# Side-chain changes in a minibinder against a universal stress protein

The target, a nucleotide-binding UspA-family universal stress protein from Microbacteriaceae: MSDRNESAAESEDRIHPGGRIVVGVDGSASSLSALRRGARMAERLGCTLAGVTVWEFPQSWPGYVMDGWSPEADAHTIADEAAAEVFGPTTPEWYSKVIRNGSPARQLIAESEDAEMLIVGSRGLGGFTGLLLGSVSRSCVEHADCPVLVIHGAEGAARH

The starting 92-residue minibinder: MTKEEVDRLFERARELGLEDGKSPYTDEERAEGAAEIIGALAESEDEELDEEVDRLIDIAIRFLFEEVVTAKNPVAEIYLNKALDYIEANDQ

Structure prediction before any mutation:
Amino acid sequence: MSDRNESAAESEDRIHPGGRIVVGVDGSASSLSALRRGARMAERLGCTLAGVTVWEFPQSWPGYVMDGWSPEADAHTIADEAAAEVFGPTTPEWYSKVIRNGSPARQLIAESEDAEMLIVGSRGLGGFTGLLLGSVSRSCVEHADCPVLVIHGAEGAARH
Amino acid sequence: MTKEEVDRLFERARELGLEDGKSPYTDEERAEGAAEIIGALAESEDEELDEEVDRLIDIAIRFLFEEVVTAKNPVAEIYLNKALDYIEANDQ
């Protein structure tokens, strides 16, 4: 197929416009690395990026709503701080904050059903306890319907 | 990095079929080549070539992404991570 197409496409018509990348964000260093990598990939490929933070009610949760704190409010703070670290004071139009309630693995798997890729941080267990992924990342790799990219973090292997 | 070196890397990308998919190389060789192209370009300091370098990086990173997405190829995943390492290490 020849090619006389306008690669005038240094615009977006050869990139997957509107493809969706999902990243799990929990405030850990490896999840921040995952968000940073997801952002670079989304920007270069013309994809959207959803940063998904998942919260659960603690078993004995009832008494902290009065301070404006709750598990849900905490999840918003985690997501906002992660986005500010990666993008600065304003997020790109192709980035979305997503807050979900439930089990982190189940919610990430569900959110990624229509995604091009799910990106998750590793628990960093491969450095000294063998090659185990954290339980969330392992469940995503095993059960997500899209490819899963696991980010070990720049420092994940470099503990001295 | 010179214009001639960048041109050679474009030729390499075409030989590997990174844009059009036609290549005598295996998928692993193509993924490895894509990551090596990104690694070479990530160290470029020539501002005049920035647009060409960015375009070639985009070609290589798109190939790696699509190979992971469409083939679910764990070897391509390794090279995609390596390519992202190169970009992050040299990002201003």
């Amino acid at each position: 197929m020849s090619d006389r197409n306008e690669s005038a496409a240094e615009s977006e018509d050869r990139i997957h416009p509107g493809g969706r990348i999902v990243v799990g964000v929990d405030g850990s260093a490896s999840s921040l690395s995952a968000l940073r990598r997801g952002a670079r990939m989304a920007e270069r490929l013309g994809c959207t990026l959803a940063g998904v933070t998942v919260w659960e009610f603690p078993q004995s949760w009832p008494g902290y709503v009065m301070d404006g704190w709750s598990p849900e409010a905490d999840a918003h703070t985690i997501a906002d701080e992660a986005a500010a670290e990666v993008f600065g004071p304003t997020t790109p139009e192709w980035y979305s904050k997503v807050i979900r309630n439930g089990s982190p693995a189940r919610q990430l798997i569900a959110e990624s059903e229509d995604a091009e890729m799910l990106i998750v941080g590793s628990r960093g267990l491969g450095g000294f306890t063998g090659l185990l992924l954290g339980s969330v990342s392992r469940s995503c790799v095993e059960h997500a319907d899209c490819p899963v990219l696991v980010i070990h973090g720049a420092e994940g292997a470099a503990r001295h | 990095m010179t214009k001639e070196e960048v041109d050679r890397l474009f030729e390499r990308a075409r030989e590997l079929g990174l844009e059009d998919g036609k290549s005598p190389y295996t998928d692993e060789e193509r993924a490895e080549g894509a990551a090596e192209i990104i690694g070479a370009l990530a160290e470029s300091e020539d501002e005049e070539l920035d647009e060409e370098v960015d375009r070639l990086i985009d070609i290589a990173i798109r190939f790696l992404f699509e190979e992971v997405v469409t083939a679910k190829n764990p070897v391509a995943e390794i090279y995609l991570n390596k390519a992202l390492d190169y970009i992050e290490a040299n990002d201003q």

The target site combines helical arginines (R36, R37, R40, R44) with nonpolar residues in helices (M41, L45) and strands (I21, M117, L149), alongside loop residues such as E116 and P147. The binder faces it with helices 3 and 4. All structures and outcomes here are computed, and none has been measured.

Each mutant is made from, and compared with, the best design so far, called the incumbent.

## R to N at position 55, R to M at position 62

Problem. What follows when helix 3 gives up two arginines?

Solution. Computed binding goes down, and the starting design stays. Binder R55 has no lasting target contact, while R62 rests against target L45. The mutant cannot be placed reliably, so contacts do not reveal which change matters.

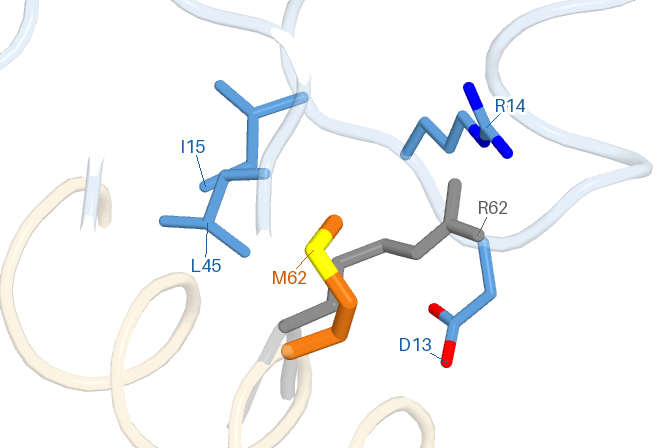
R to M at position 62 near target R14, I15 and L45, with the old side chain gray, the new one orange and target residues blue. Throughout, dashed lines are the polar contacts of just the one model drawn; the text goes by what most predictions agree on, which may be fewer bonds.

## D to Q at position 58, E to D at position 88

Problem. One acid becomes a longer amide and another shortens. How does the mutant fare?

Solution. It is predicted to bind more weakly and is dropped. Binder D58 and E88 form salt bridges with target R44 and R37, respectively. Disturbing either could be costly, but the mutant's placement is uncertain.

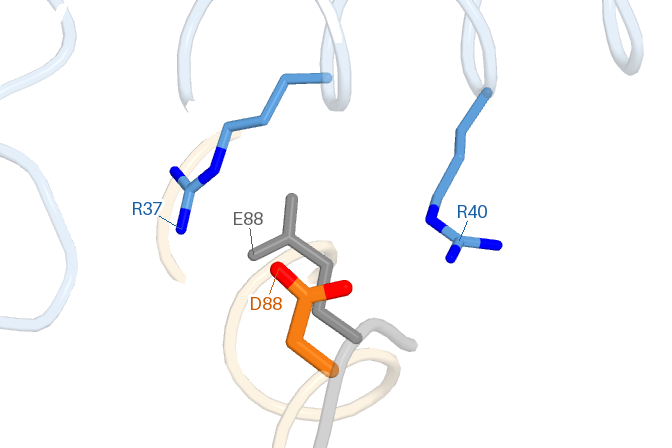
E to D at position 88 near target R37 and R40, with the mutant overlaid on the earlier design's pose.

## I to L at position 61, V to T at position 69

Problem. Do two helix 3 changes that preserve size make a difference?

Solution. Computed binding goes up sharply, and this mutant becomes the incumbent. Where I61 only grazes target R44 and L45, L61 settles against both. T69 keeps valine's contact with target E116 and adds M117. A closer fit probably helps, though neither change can be credited alone.

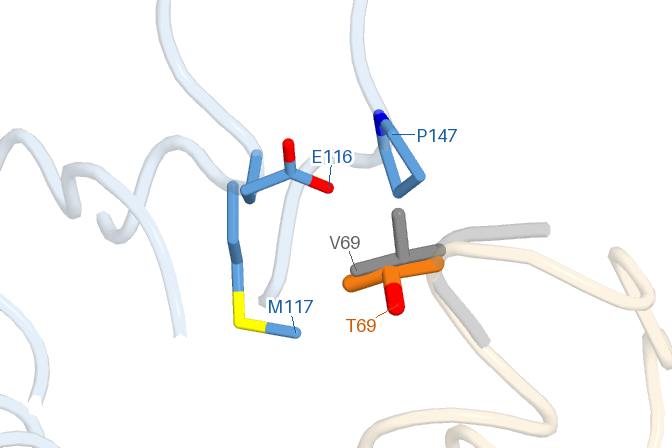
V to T at position 69, with target E116, M117 and P147.

## D to N at position 58

Problem. What if this helix 3 acid becomes an amide of the same length?

Solution. The mutant is predicted to bind more tightly, so N58 is kept. The salt bridge with target R44 gives way to a hydrogen bond and packing, and binder E88 gains packing against target R37. With D54 already pairing with target R44, another charge here may be unnecessary.

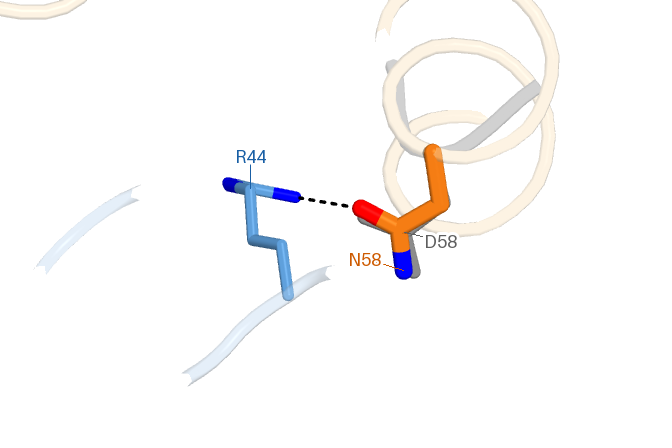
D to N at position 58, beside target R44.

## L to Y at position 61

Problem. How does an aromatic ring do at this helix 3 position?

Solution. Computed binding falls steeply, and L61 stays. Leucine fits against target R44 and L45, whereas the mutant finds no dependable binding mode. Tyrosine is probably too bulky for the space.

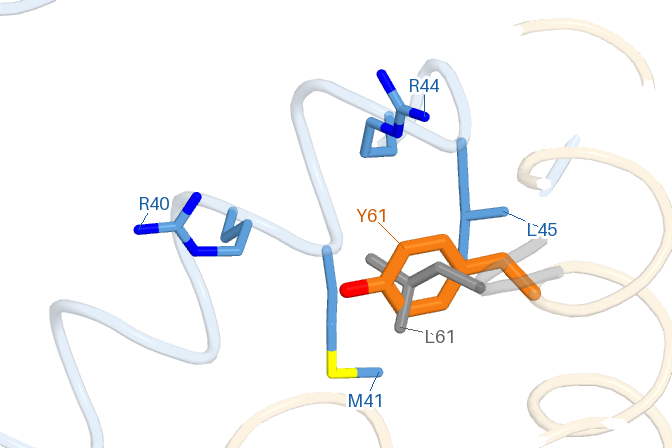
L to Y at position 61, with target R40, M41, R44 and L45.

## L to V at position 80

Problem. What does a smaller nonpolar side chain do here in helix 4?

Solution. Predicted binding weakens, so the incumbent stands. L80 touches target M41 and L149, but valine retains only L149. It seems too short to span both.

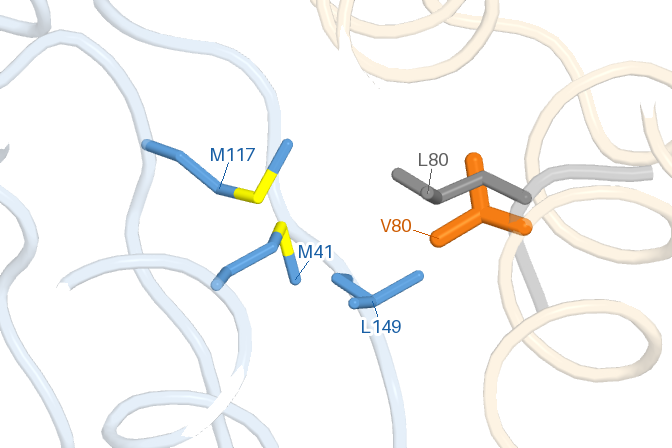
L to V at position 80, with target M41, M117 and L149.

## E to M at position 77, N to H at position 81

Problem. What comes of these changes, a turn apart on helix 4?

Solution. Computed binding goes up, and both are carried forward. Both positions touch target L149 before and after, while target R37 loses its hydrogen bond from N81 and its packing with E88. Methionine may suit the nonpolar L149 better than glutamate, but its effect cannot be separated from histidine's.

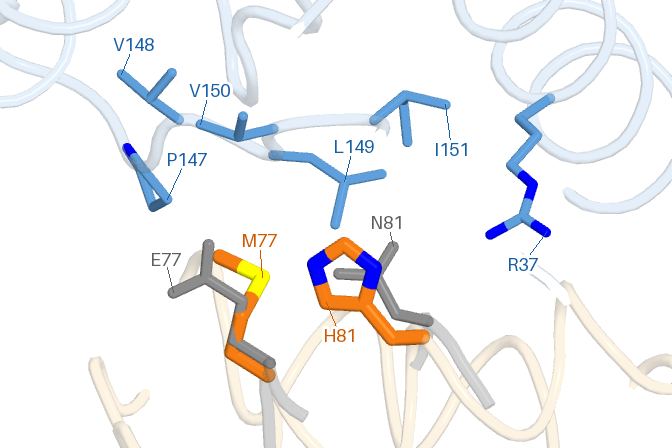
E to M at position 77 and N to H at position 81, with target R37 and P147 through I151.

## K to P at position 82, E to D at position 88

Problem. How does helix 4 respond to a proline and a shorter acid?

Solution. The mutant is predicted to bind more weakly and is set aside. Neither residue at 82 holds a target contact. D88 keeps the salt bridge to target R37 and adds R40, and D91 gains one to target R44. However, binder I57 and L80 lose their packing against target R44 and M41, respectively. Proline may distort the helix, outweighing the added bridges.

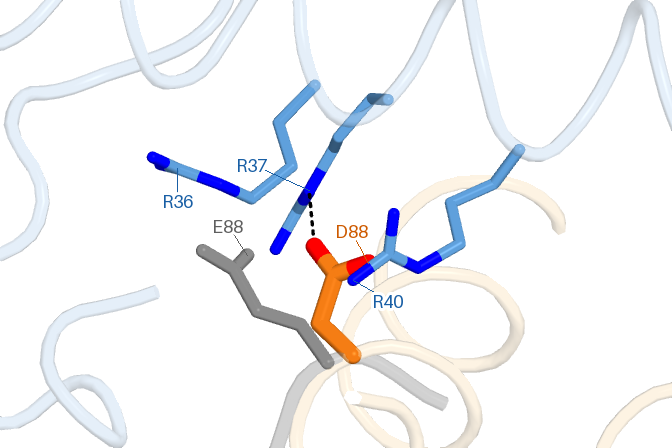
E to D at position 88, with target R36, R37 and R40.

## L to F at position 18, D to E at position 91

Problem. A loop gains a ring and a helix 4 acid lengthens. What happens?

Solution. Computed binding is about the same, and neither change is kept. Position 18 makes no lasting target contact either way. E91 loses aspartate's packing against target R40 but preserves the salt bridge, which may be what counts.

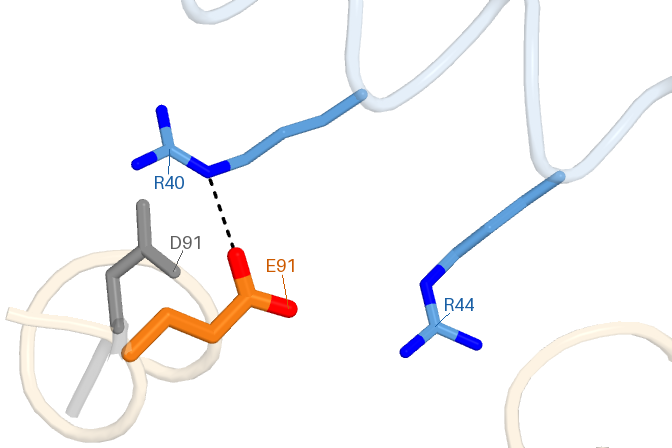
D to E at position 91, with target R40 and R44.

## D to R at position 50, N to Y at position 90

Problem. What results from reversing a charge in helix 3 and adding a ring to helix 4?

Solution. Tighter binding is predicted, making this the incumbent. Neither original residue engages the target steadily, nor does R50, and Y90 only brushes target R44. Binder D91 gains a salt bridge to that arginine, so the benefit may be indirect; the changed residues' own contacts explain little.

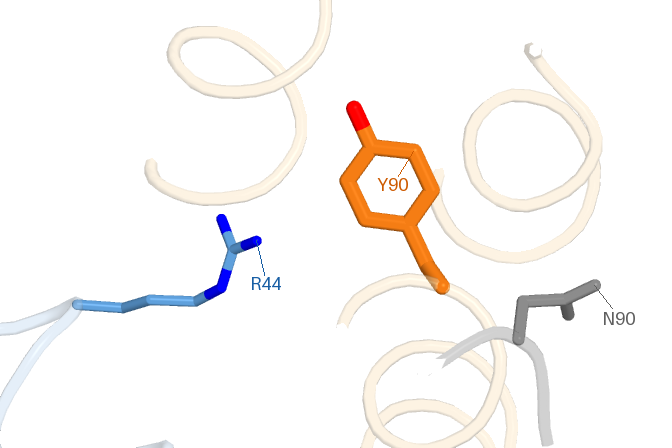
N to Y at position 90 near target R44, with the old binder overlaid on the new pose.

## L to R at position 84, D to E at position 85

Problem. How do these adjacent helix 4 changes fare?

Solution. The mutant is predicted to bind far more weakly and is discarded. L84 lies against target R37 and M41, and D85 pairs with R37. The mutant has no trustworthy placement, but replacing nonpolar packing with a positive charge beside a target arginine is a plausible cause.

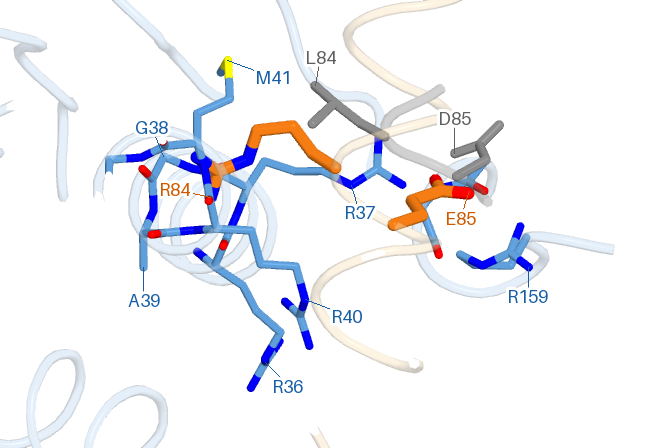
L to R at position 84 and D to E at position 85, overlaid on the earlier design's pose near target R36, R37, R40 and M41.

## Y to R at position 90, D to E at position 91

Problem. What do an arginine and a longer acid do at the end of helix 4?

Solution. Computed binding hardly moves, and the incumbent remains. R90 replaces tyrosine's glancing contact with a like charge near target R44. E91 keeps the bridges to target R40 and R44 and adds packing against R40. The effects may cancel, or both may be small.

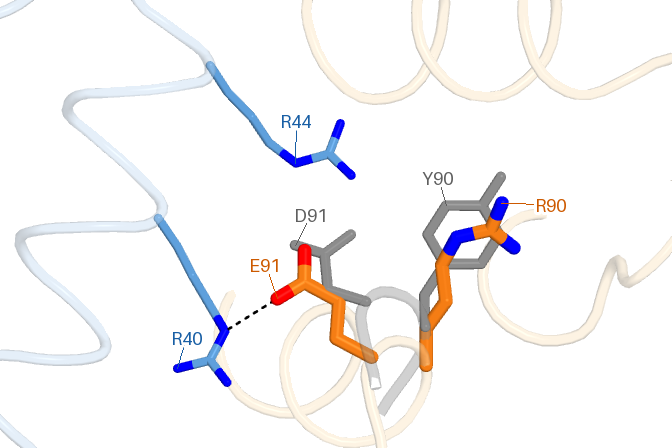
Y to R at position 90 and D to E at position 91, with target R40 and R44.

## T to H at position 69, Y to Q at position 90

Problem. Helix 3 gains a ring while helix 4 loses one. What is the net effect?

Solution. Computed binding goes down, so neither change stays. T69 rests against target E116; H69 hydrogen-bonds to its side chain and backbone and touches target P147. Q90 loses the light contact with target R44, as D91 loses its bridge there. Binder F65 and V68 also part from target C47 and M117, respectively. These losses may outweigh the new hydrogen bonds.

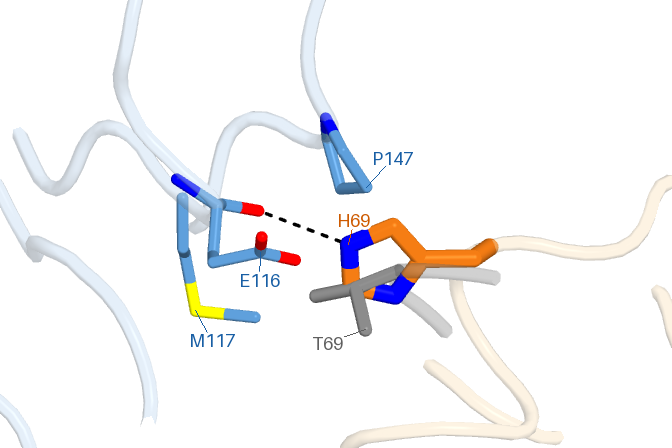
T to H at position 69, with target E116, M117 and P147.

## L to Q at position 80, I to V at position 87

Problem. What if one nonpolar residue in helix 4 turns polar and another shrinks?

Solution. Much weaker binding is predicted, and the incumbent holds. L80 covers target M41 and I87 leans on target R44. Both changes could erode this packing, although the mutant's position is too uncertain to tell.

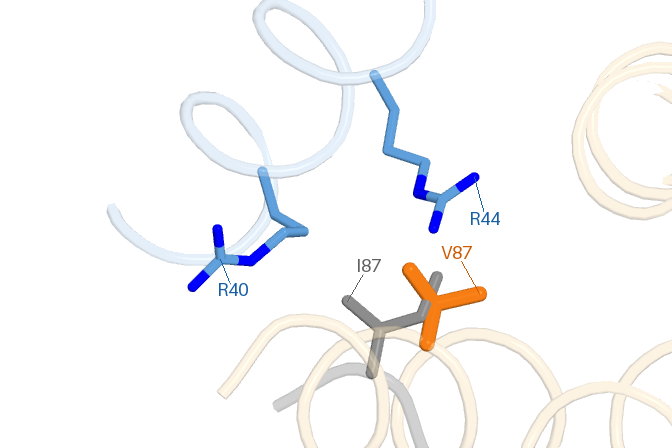
I to V at position 87, with target R40 and R44.

## I to D at position 57, T to H at position 69

Problem. How does histidine at 69 fare alongside a new acid in helix 3?

Solution. Computed binding drops a long way, and the mutant is rejected. H69 touches target I15, E116 and P147 and hydrogen-bonds to the E116 backbone. D57 trades isoleucine's packing against target R44 for a salt bridge, but binder D54 loses its own bridge, and N58 is left with only a hydrogen bond to that arginine's backbone. The new acid may compete with existing partners.

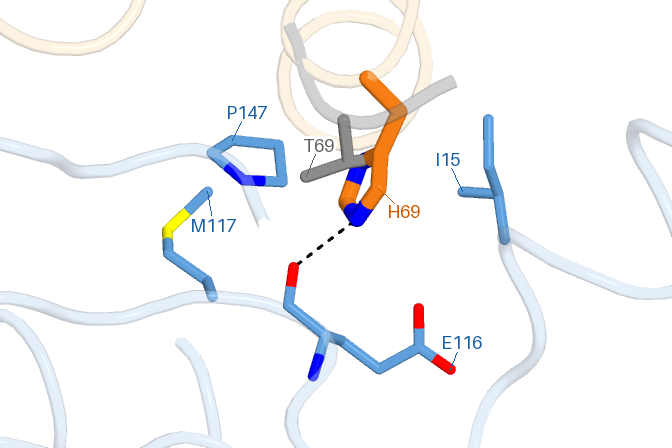
T to H at position 69, with target I15, E116, M117 and P147.

## F to Y at position 65, D to E at position 91

Problem. What follows from adding a hydroxyl in helix 3 and lengthening an acid in helix 4?

Solution. Predicted binding is essentially unchanged, and the incumbent is retained. Y65 preserves phenylalanine's contacts with target I21, M41, L45, C47, E116 and M117, adding a hydrogen bond to E116. E91 keeps both salt bridges and adds packing against target R40. Together, the additions bring no evident benefit.

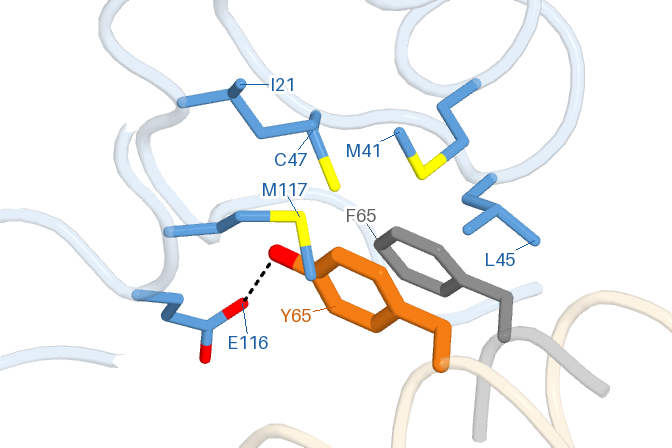
F to Y at position 65, with target I21, M41, L45, C47, E116 and M117.

## The best design and what the target wants

The best design overall: MTKEEVDRLFERARELGLEDGKSPYTDEERAEGAAEIIGALAESEDEELREEVDRLINIALRFLFEEVTTAKNPVAMIYLHKALDYIEAYDQ

It carries L61, T69, N58, M77, H81, R50 and Y90. It is predicted to bind far more tightly than the start, with a confidently modelled interface.

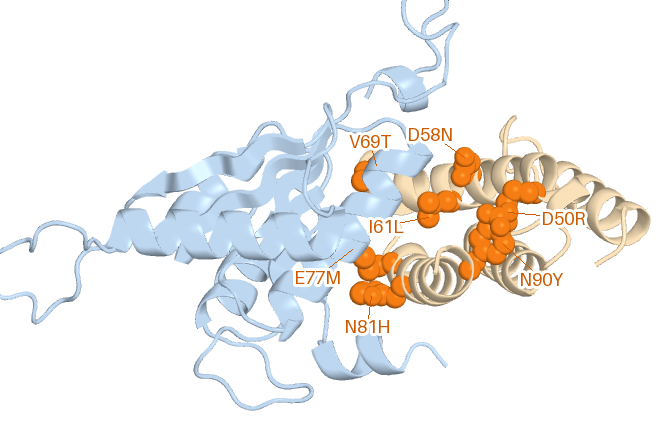
The final complex, with the target pale blue, the binder pale orange and side chains that differ from the start as orange spheres.

The predictions favor a closely fitted nonpolar center: leucine at binder position 61 against target R44 and L45, leucines at 80 and 84 against target M41, and an aromatic ring at 65, either F or Y, in the patch around target I21 and M117. At the edges, they favor M77 and H81 together against target L149, and accommodate a small threonine at 69 beside target E116.

Around the target's arginines, they favor a mix of charge and packing. Binder acids at 85 and 88 meet target R37, and either acid at 91 can serve target R40 and R44. Target R44 also takes an acid at binder position 54, a neutral asparagine at 58, and nonpolar side chains at 57 and 87.

The predictions disfavor tyrosine at 61 and valine at 80. Paired changes also caution, less directly, against polar or charged residues at 57, 80 and 84, histidine at 69, and proline within helix 4. Extra salt bridges or hydrogen bonds do not raise computed binding in mutants that give up established nonpolar packing.